The target is methylated-DNA--protein-cysteine methyltransferase.

Target sequence: MDADYVEAVLAVVAAVPRGRVTTYGEVAAVVGRAGPRQVGQVLARHGSQVCWWRVVRADGTPPTCHDGTGLGLLRAEGTALRPDGRVDLGLAGG

Starting nanobody, numbered sequentially along the chain: QVQLVESGGGLVQPGGSLRLSCAASGISIRNKIVGWYRQAPGKQRELVARSYSSYLNVYADSVKGRFTISRDNDKSTVYLQMNSLKPEDTAVYYCNIVYWEEDSPHARESWGQGTQVTVSS

Backbone model:
């Protein structure tokens, strides 16, 4: 996984505003290469300096990387969550 | 509303230089992904350069070493310095910005109307 790809993924995630979320698939589409799985690998391995918790699965499932701390960070930012802990993509954007 | 206006295109001889500008209004370009694309007649629009941040820029292989993307966040302006121009660089050049709106997990793109660059002797 080349350094330019890693930095591009991190930069895309850094552009997601506080209190908002995007999906792994959307990040992959913005970068324009590779897929959502590779985005997940980058964020798990290199994402500690960006808001990795703002990237969720298409069904709203929070990321489990970084020792599962993503749900707490989403709550702290006021992200709309369903009772089961999934992000409500209808209220958070779509 | 987000508007992008390109300028700086024109006619130039092979080996010459041009500097393109893209002024953004209605949005700050700070921490946004900005880029330059081009489209020659009969061809698909292609990426020329993209700035993911103040310290990460990516270039098409065909322009590496000749073109430089830069930005001035205070002026909300993106630049493309084009050196050692070749006839193959003849195209309409478009700038674009990628950003998220509050009500969507999907990124939005905004595009300028383009500026013509013609490299001919």
């Amino acid at each position: 996984m080349d350094a330019d790809y890693v930095e591009a993924v991190l930069a895309v995630v850094a552009a997601v505003p506080r209190g908002r979320v995007t999906t792994y698939g959307e990040v992959a589409a913005v970068v324009g290469r590779a897929g959502p799985r590779q985005v997940g690998q980058v964020l798990a391995r290199h994402g500690s300096q960006v808001c990795w918790w703002r990237v969720v699965r298409a069904d709203g499932t929070p990321p489990t990387c970084h020792d599962g701390t993503g749900l707490g960070l989403l709550r702290a930012e006021g992200t709309a969550l369903r009772p089961d802990g999934r992000v409500d993509l209808g209220l958070a954007g779509g | 509303q987000v508007q992008l206006v390109e300028s700086g295109g024109g006619l130039v001889q092979p080996g010459g230089s041009l500097r393109l500008s893209c002024a953004a209004s209605g949005i700050s370009i700070r921490n946004k992904i900005v880029g330059w694309y081009r489209q020659a007649p009969g061809k698909q629009r292609e990426l020329v350069a993209r700035s993911y941040s103040s310290y990460l820029n990516v270039y098409a292989d065909s322009v590496k070493g000749r073109f430089t993307i830069s930005r001035d966040n205070d002026k909300s302006t993106v630049y493309l310095q084009m050196n050692s121009l070749k006839p193959e660089d003849t195209a309409v050049y478009y700038c674009n910005i990628v950003y998220w709106e509050e009500d969507s997990p999907h990124a939005r793109e905004s595009w300028g109307q383009g500026t013509q660059v013609t490299v001919s002797s």

All structures and binding effects described here come from computation, not experiment.

The first candidate has arginine in place of Asn31, aspartate in place of Asn57 and glycine in place of Glu102. Predicted affinity increases. Position 31 in CDR1 still only grazes target Ala15, and position 57 in CDR2 makes no lasting contact. In CDR3, the hydrogen bond from position 102 to target Arg20 survives because it uses the backbone. Nearby, binder Pro105 gains target Leu89, while binder Trp100 loses target Val30. No single swap can be credited, and all three pass into the current lead.

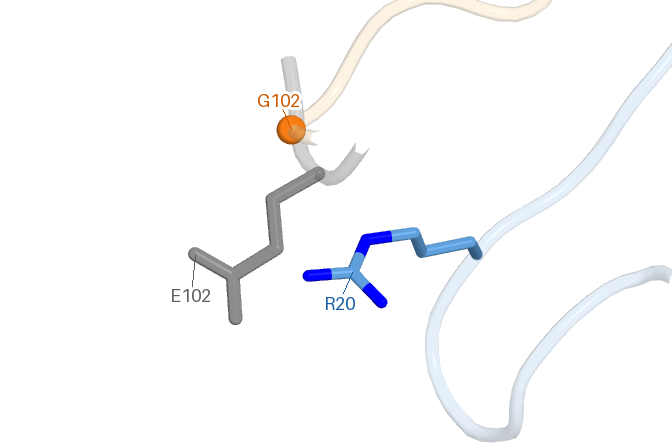
Glycine in place of Glu102 beside target Arg20, with the old side chain gray, the new residue orange and target residues blue. In every panel, a dashed line is a polar contact in that particular model; the text goes by what most predictions agree on, which may be fewer bonds.

Phenylalanine in place of Tyr55, with isoleucine in place of Leu56, is predicted to be strongly deleterious. In the lead's CDR2, Tyr55 brushes target Glu7, and Leu56 rests against target Asp4, Glu7 and Ala8. The candidate has no reliable binding geometry, so the effects of the lost hydroxyl and the altered branching cannot be separated.

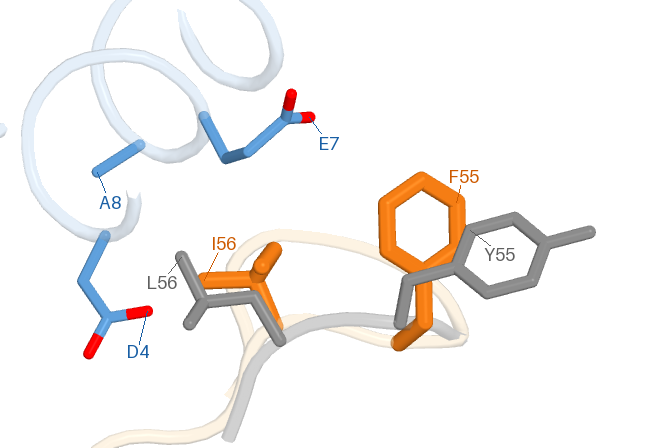
Phenylalanine at 55 and isoleucine at 56, with target Asp4, Glu7 and Ala8.

The same pair of swaps is next combined with asparagine in place of Ser54. The modelled interface deteriorates sharply. Neither Asn54 nor Phe55 steadily engages the target, and Ile56 retains only target Glu7. Binder Trp100 also exchanges target Pro17 for Val30. Isoleucine, branched close to its backbone, may fit this helix less well than leucine.

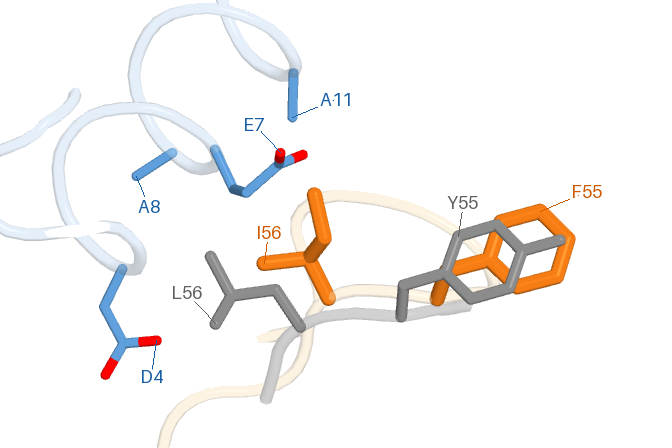
Phenylalanine at 55 and isoleucine at 56, with target Asp4, Glu7, Ala8 and Ala11.

With phenylalanine in place of Leu56 and arginine in place of Ala107, predicted affinity decreases. Phe56 gives up target Asp4 and reaches Ala11. In CDR3, Arg107 keeps the backbone hydrogen bond to target Glu26, adds a salt bridge to it and leans on target Val30. Binder Ile33 also gains target Ala15. These apparently favorable contacts do not explain the result.

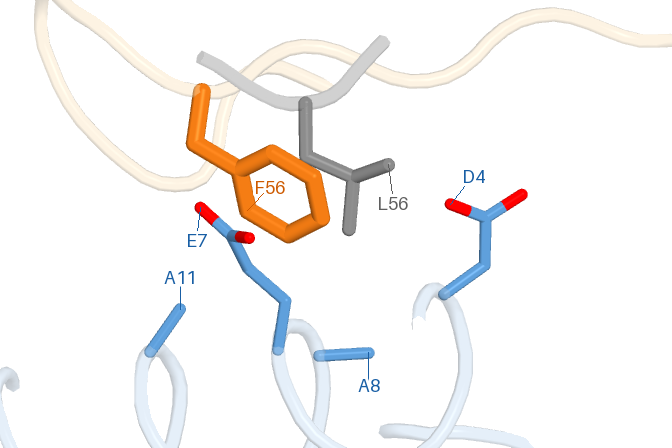
Phenylalanine in place of Leu56, with target Asp4, Glu7, Ala8 and Ala11.

Another candidate carries phenylalanine in place of Tyr55 and isoleucine in place of both Leu56 and Pro105. Predicted affinity falls steeply, and no dependable complex emerges. The lead's Pro105 lies against target Leu89 and hydrogen-bonds through its backbone to target Thr22. Its ring may stiffen CDR3, but the two CDR2 swaps fare badly even with proline present.

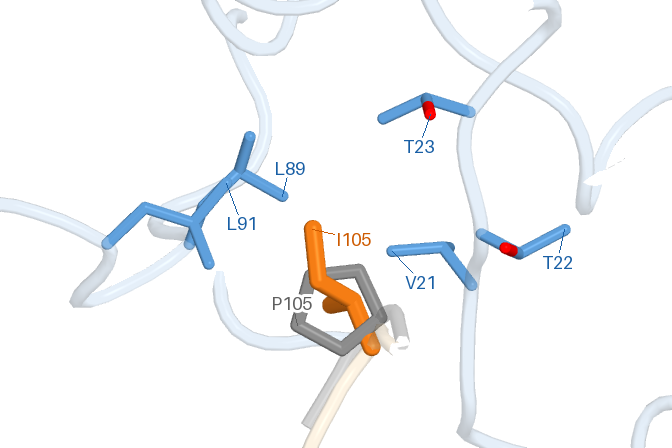
Isoleucine in place of Pro105, with target Val21, Thr22, Thr23, Leu89 and Leu91.

Asparagine in place of both Arg31 and Tyr52 is predicted to be highly deleterious, leaving the binder's placement uncertain. The first swap merely restores the starting residue at a marginal contact. The second is the likelier cause: Tyr52 in CDR2 covers target Ala8, Ala11 and Val12, a nonpolar helical patch that a small polar amide would cover poorly.

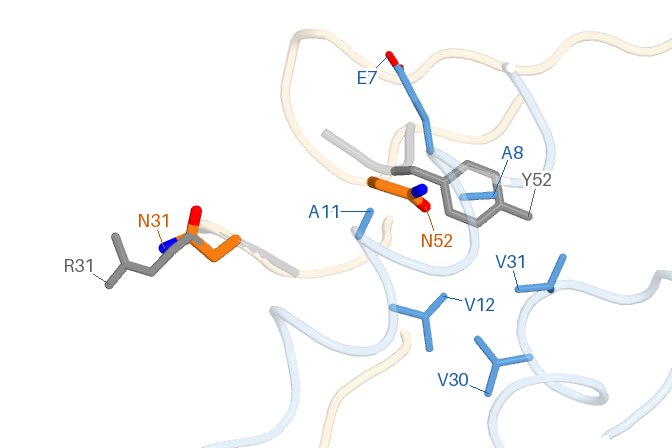
Asparagines at 31 and 52, overlaid on the earlier pose, with target Glu7, Ala8, Ala11, Val12, Val30 and Val31.

Serine in place of Arg50, histidine in place of Leu56 and aspartate in place of Gly102 come together next. The modelled interface deteriorates severely, with no trustworthy arrangement left to inspect. In the lead, Arg50 of CDR2 hydrogen-bonds to the backbone of target Val30. Serine is probably too short to do so, although changes beside target Glu7 and Arg20 could also contribute.

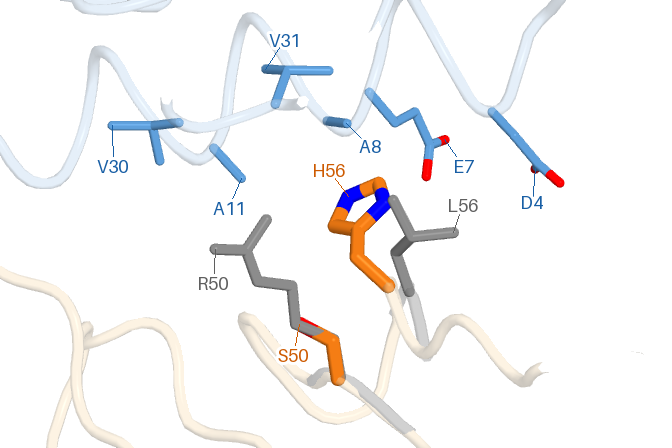
Serine at 50 and histidine at 56, overlaid on the earlier pose, with target Asp4, Glu7, Ala8, Ala11, Val30 and Val31.

With phenylalanine in place of Arg50 and valine in place of Leu56, predicted affinity decreases greatly. The binder cannot be placed with confidence. A phenyl ring has no donor to replace arginine's hydrogen bond, and valine offers less reach along the target helix than leucine.

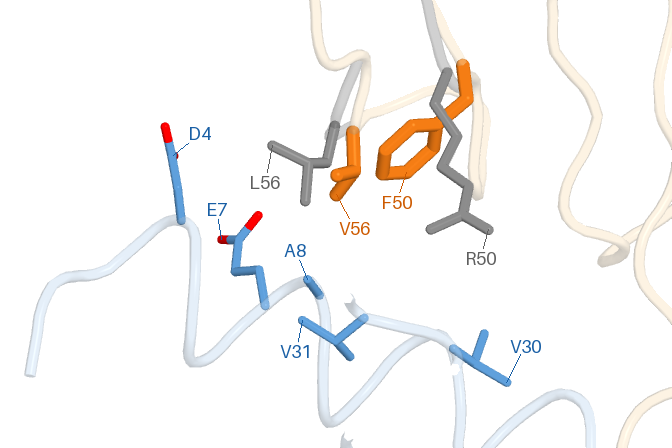
Phenylalanine at 50 and valine at 56, overlaid on the earlier pose, with target Asp4, Glu7, Ala8, Val30 and Val31.

Tryptophan in place of Arg50, with methionine in place of Leu56, is also predicted to be strongly deleterious, again without a credible pose. Methionine is usually a mild substitute for leucine, which suggests that the rigid indole cannot reproduce arginine's bond to the target backbone. Arg50 is never swapped alone, however, so its importance remains an inference.

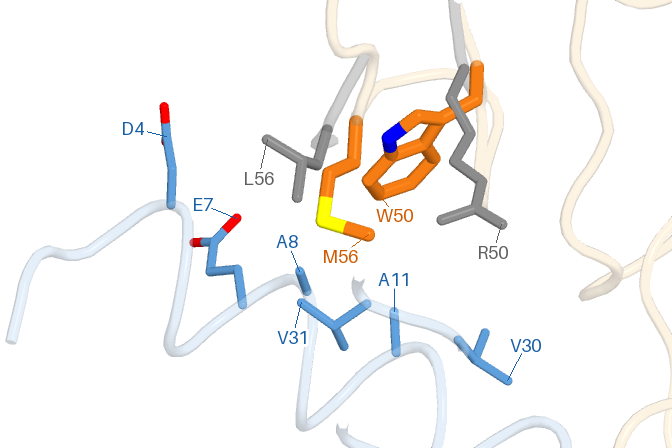
Tryptophan at 50 and methionine at 56, overlaid on the earlier pose, with target Asp4, Glu7, Ala8, Ala11, Val30 and Val31.

The next candidate has valine in place of Leu56 and isoleucine in place of Glu101. Its modelled interface deteriorates. Val56 keeps target Glu7 but loses Asp4 and Ala8, while position 101 in CDR3 has no stable partner before or after. Reduced packing is a plausible cause, though an indirect effect on CDR3 is possible.

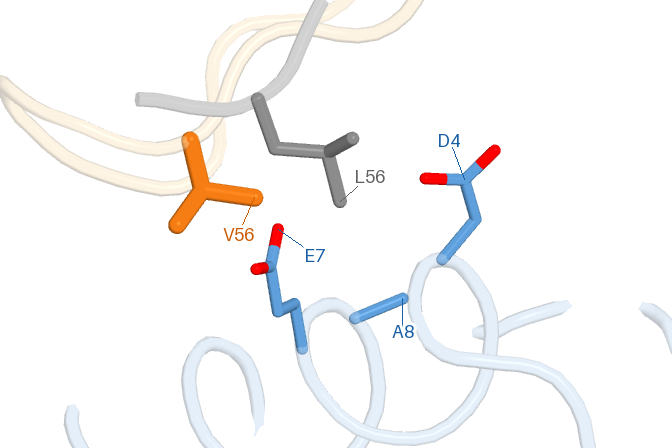
Valine in place of Leu56, with target Asp4, Glu7 and Ala8.

Isoleucine in place of Val98, with threonine in place of Glu109, is predicted to be beneficial. Like valine, Ile98 sits against target Val30, and its extra carbon may fill that hydrophobic contact better. Position 109 makes no persistent contact in either form, though removing its charge could matter. Both CDR3 swaps join the current lead.

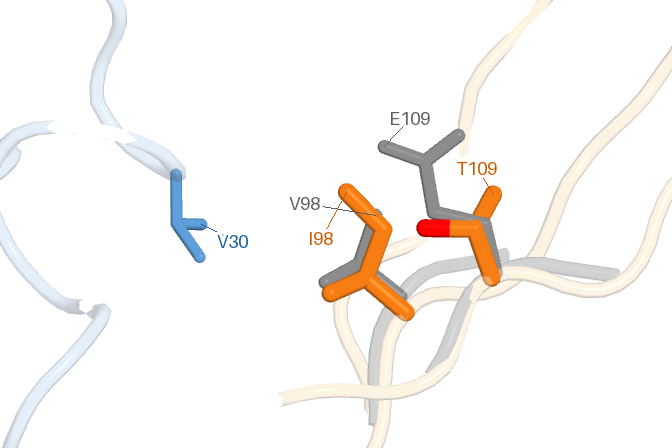
Isoleucine at 98 and threonine at 109, with target Val30.

With leucine in place of both Trp100 and Pro105, predicted affinity drops sharply and the binding mode becomes uncertain. The lead's Trp100 spreads across target Val12, Ala15, Val16, Pro17 and Thr22 and hydrogen-bonds to Thr22, while Pro105 nestles against target Thr22 and Leu89. Leucine offers neither the broad indole surface nor proline's constraint, and either loss could be responsible.

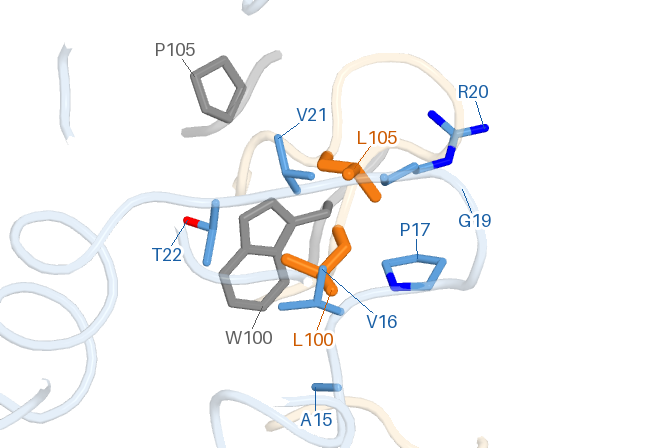
Leucines at 100 and 105, overlaid on the earlier pose, with target Ala15, Val16, Pro17, Gly19, Arg20, Val21 and Thr22.

Threonine in place of Glu101 and serine in place of Pro105 are together predicted to be deleterious. Position 101 only skims target Arg20 either way. Ser105 preserves the backbone hydrogen bond and packing with target Thr22 but loses Leu89, suggesting that proline's nonpolar ring supplies something a small polar side chain does not.

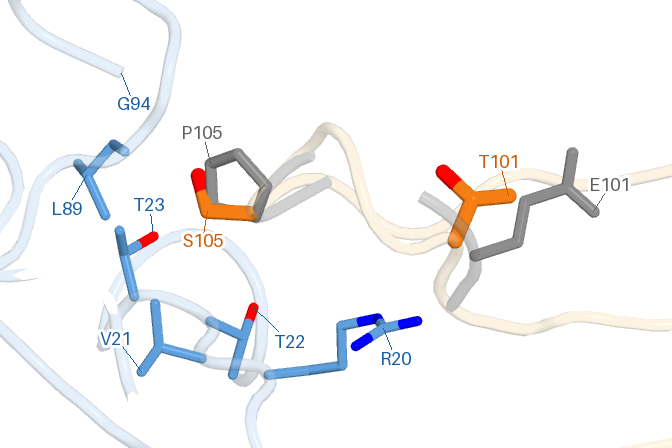
Threonine at 101 and serine at 105, with target Arg20, Val21, Thr22, Thr23, Leu89 and Gly94.

Histidine in place of Leu56 is then paired with methionine in place of Ile98. Predicted affinity decreases steeply, and the new contacts cannot be assigned reliably. In the current lead, Leu56 meets target Glu7 and Ile98 meets target Val30. Flexible methionine may fit less snugly, but histidine also appears in an earlier large loss, so the cause stays open.

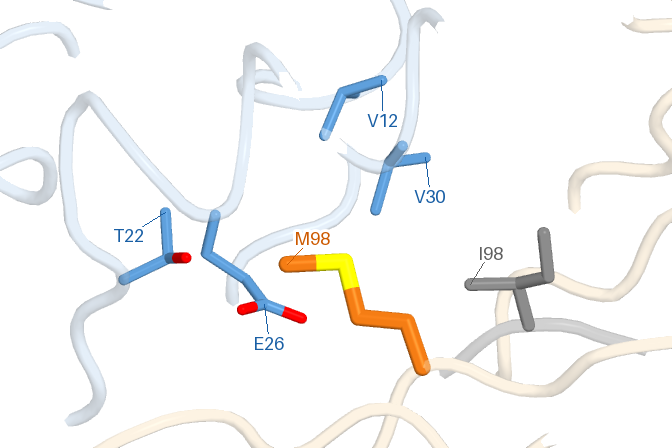
Methionine in place of Ile98, with target Val12, Thr22, Glu26 and Val30.

With phenylalanine in place of Tyr55 and aspartate in place of Leu56, the modelled interface improves. Whereas tyrosine only grazes target Glu7, Phe55 lies along target Glu7, Leu10, Ala11 and Ala14. This largely hydrophobic packing apparently outweighs the like charges of binder Asp56 and target Glu7 sitting close together, as well as Tyr52 losing target Ala8 and Trp100 losing target Val12. Since earlier candidates pairing Phe55 with Ile56 fare badly, the ring's value probably depends on its neighbor. Both swaps enter the current lead.

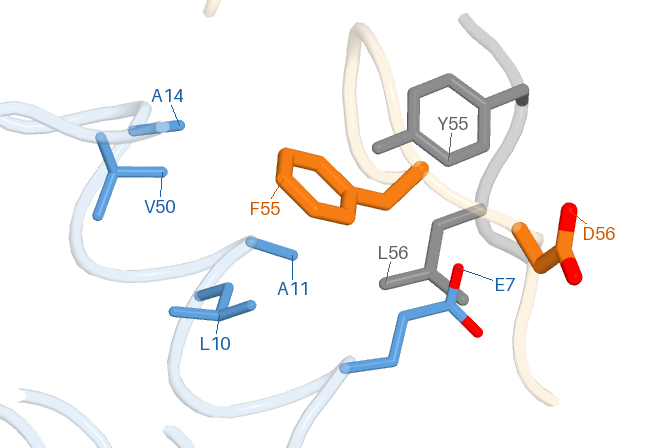
Phenylalanine at 55 and aspartate at 56, with the old binder overlaid on the new pose beside target Glu7, Leu10, Ala11, Ala14 and Val50.

Isoleucine in place of Asp56, with tryptophan in place of His106, is predicted to be strongly deleterious. Ile56 still touches target Glu7 without the charge conflict, yet binder Phe55 loses target Glu7, Leu10 and Ala11. In CDR3, Trp106 rests against target Glu26 and Leu91 but forfeits histidine's hydrogen bond to Glu26. Either change may matter, and the first again suggests that isoleucine hinders the adjacent ring.

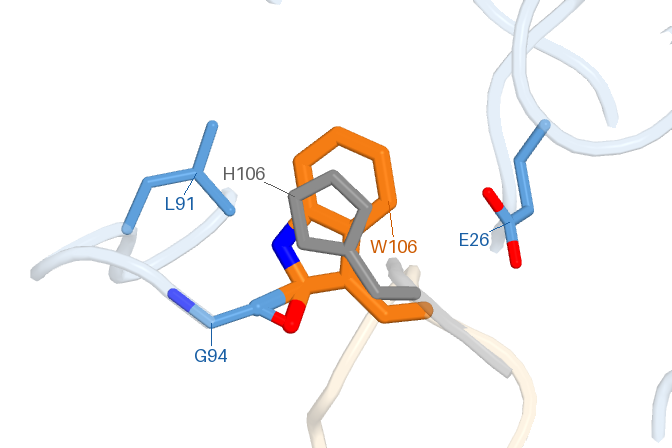
Tryptophan in place of His106, with target Glu26, Leu91 and Gly94.

The best design therefore carries Arg31, Phe55, Asp56, Asp57, Ile98, Gly102 and Thr109. Its interface is confidently modelled, and its predicted affinity is far above that of the starting nanobody.

Final sequence: QVQLVESGGGLVQPGGSLRLSCAASGISIRRKIVGWYRQAPGKQRELVARSYSSFDDVYADSVKGRFTISRDNDKSTVYLQMNSLKPEDTAVYYCNIIYWEGDSPHARTSWGQGTQVTVSS

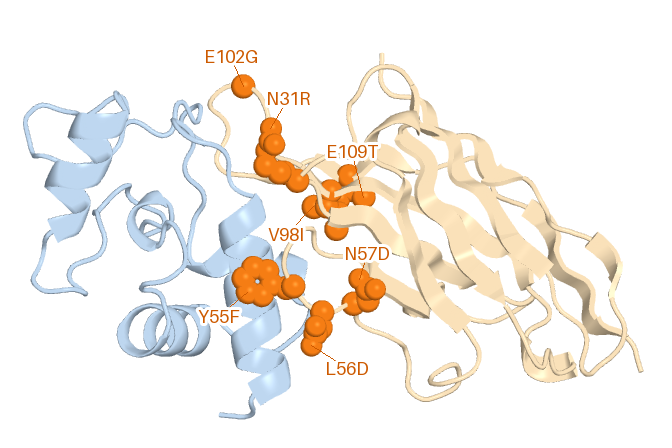
The final complex, with the target pale blue, the binder pale orange and side chains that differ from the start as orange spheres.

The predictions favor a binder that covers the target's nonpolar helical surface with hydrophobic side chains: Ile33 on target Val12 and Ala15, Tyr52 on Ala11 and Val12, Phe55 on Leu10, Ala11 and Ala14, and Ile98 on Val30. The broad ring of Trp100 spans target Ala15 to Pro17 and Thr22, and Pro105 meets target Thr22 and Leu89. Hydrogen bonds complete the fit, from Arg50 to the backbone of target Val30, Trp100 to target Thr22 and His106 to target Glu26. The binder's backbone at 102, 105 and 107 likewise bonds to target Arg20, Thr22 and Glu26, respectively.

Although the swaps all come in combinations, the predictions favor aspartate over isoleucine beside Phe55. They disfavor shrinking the aromatics at 52 and 100, replacing Arg50 or Pro105, and adding bulk at 106 or 107, even where that creates new contacts.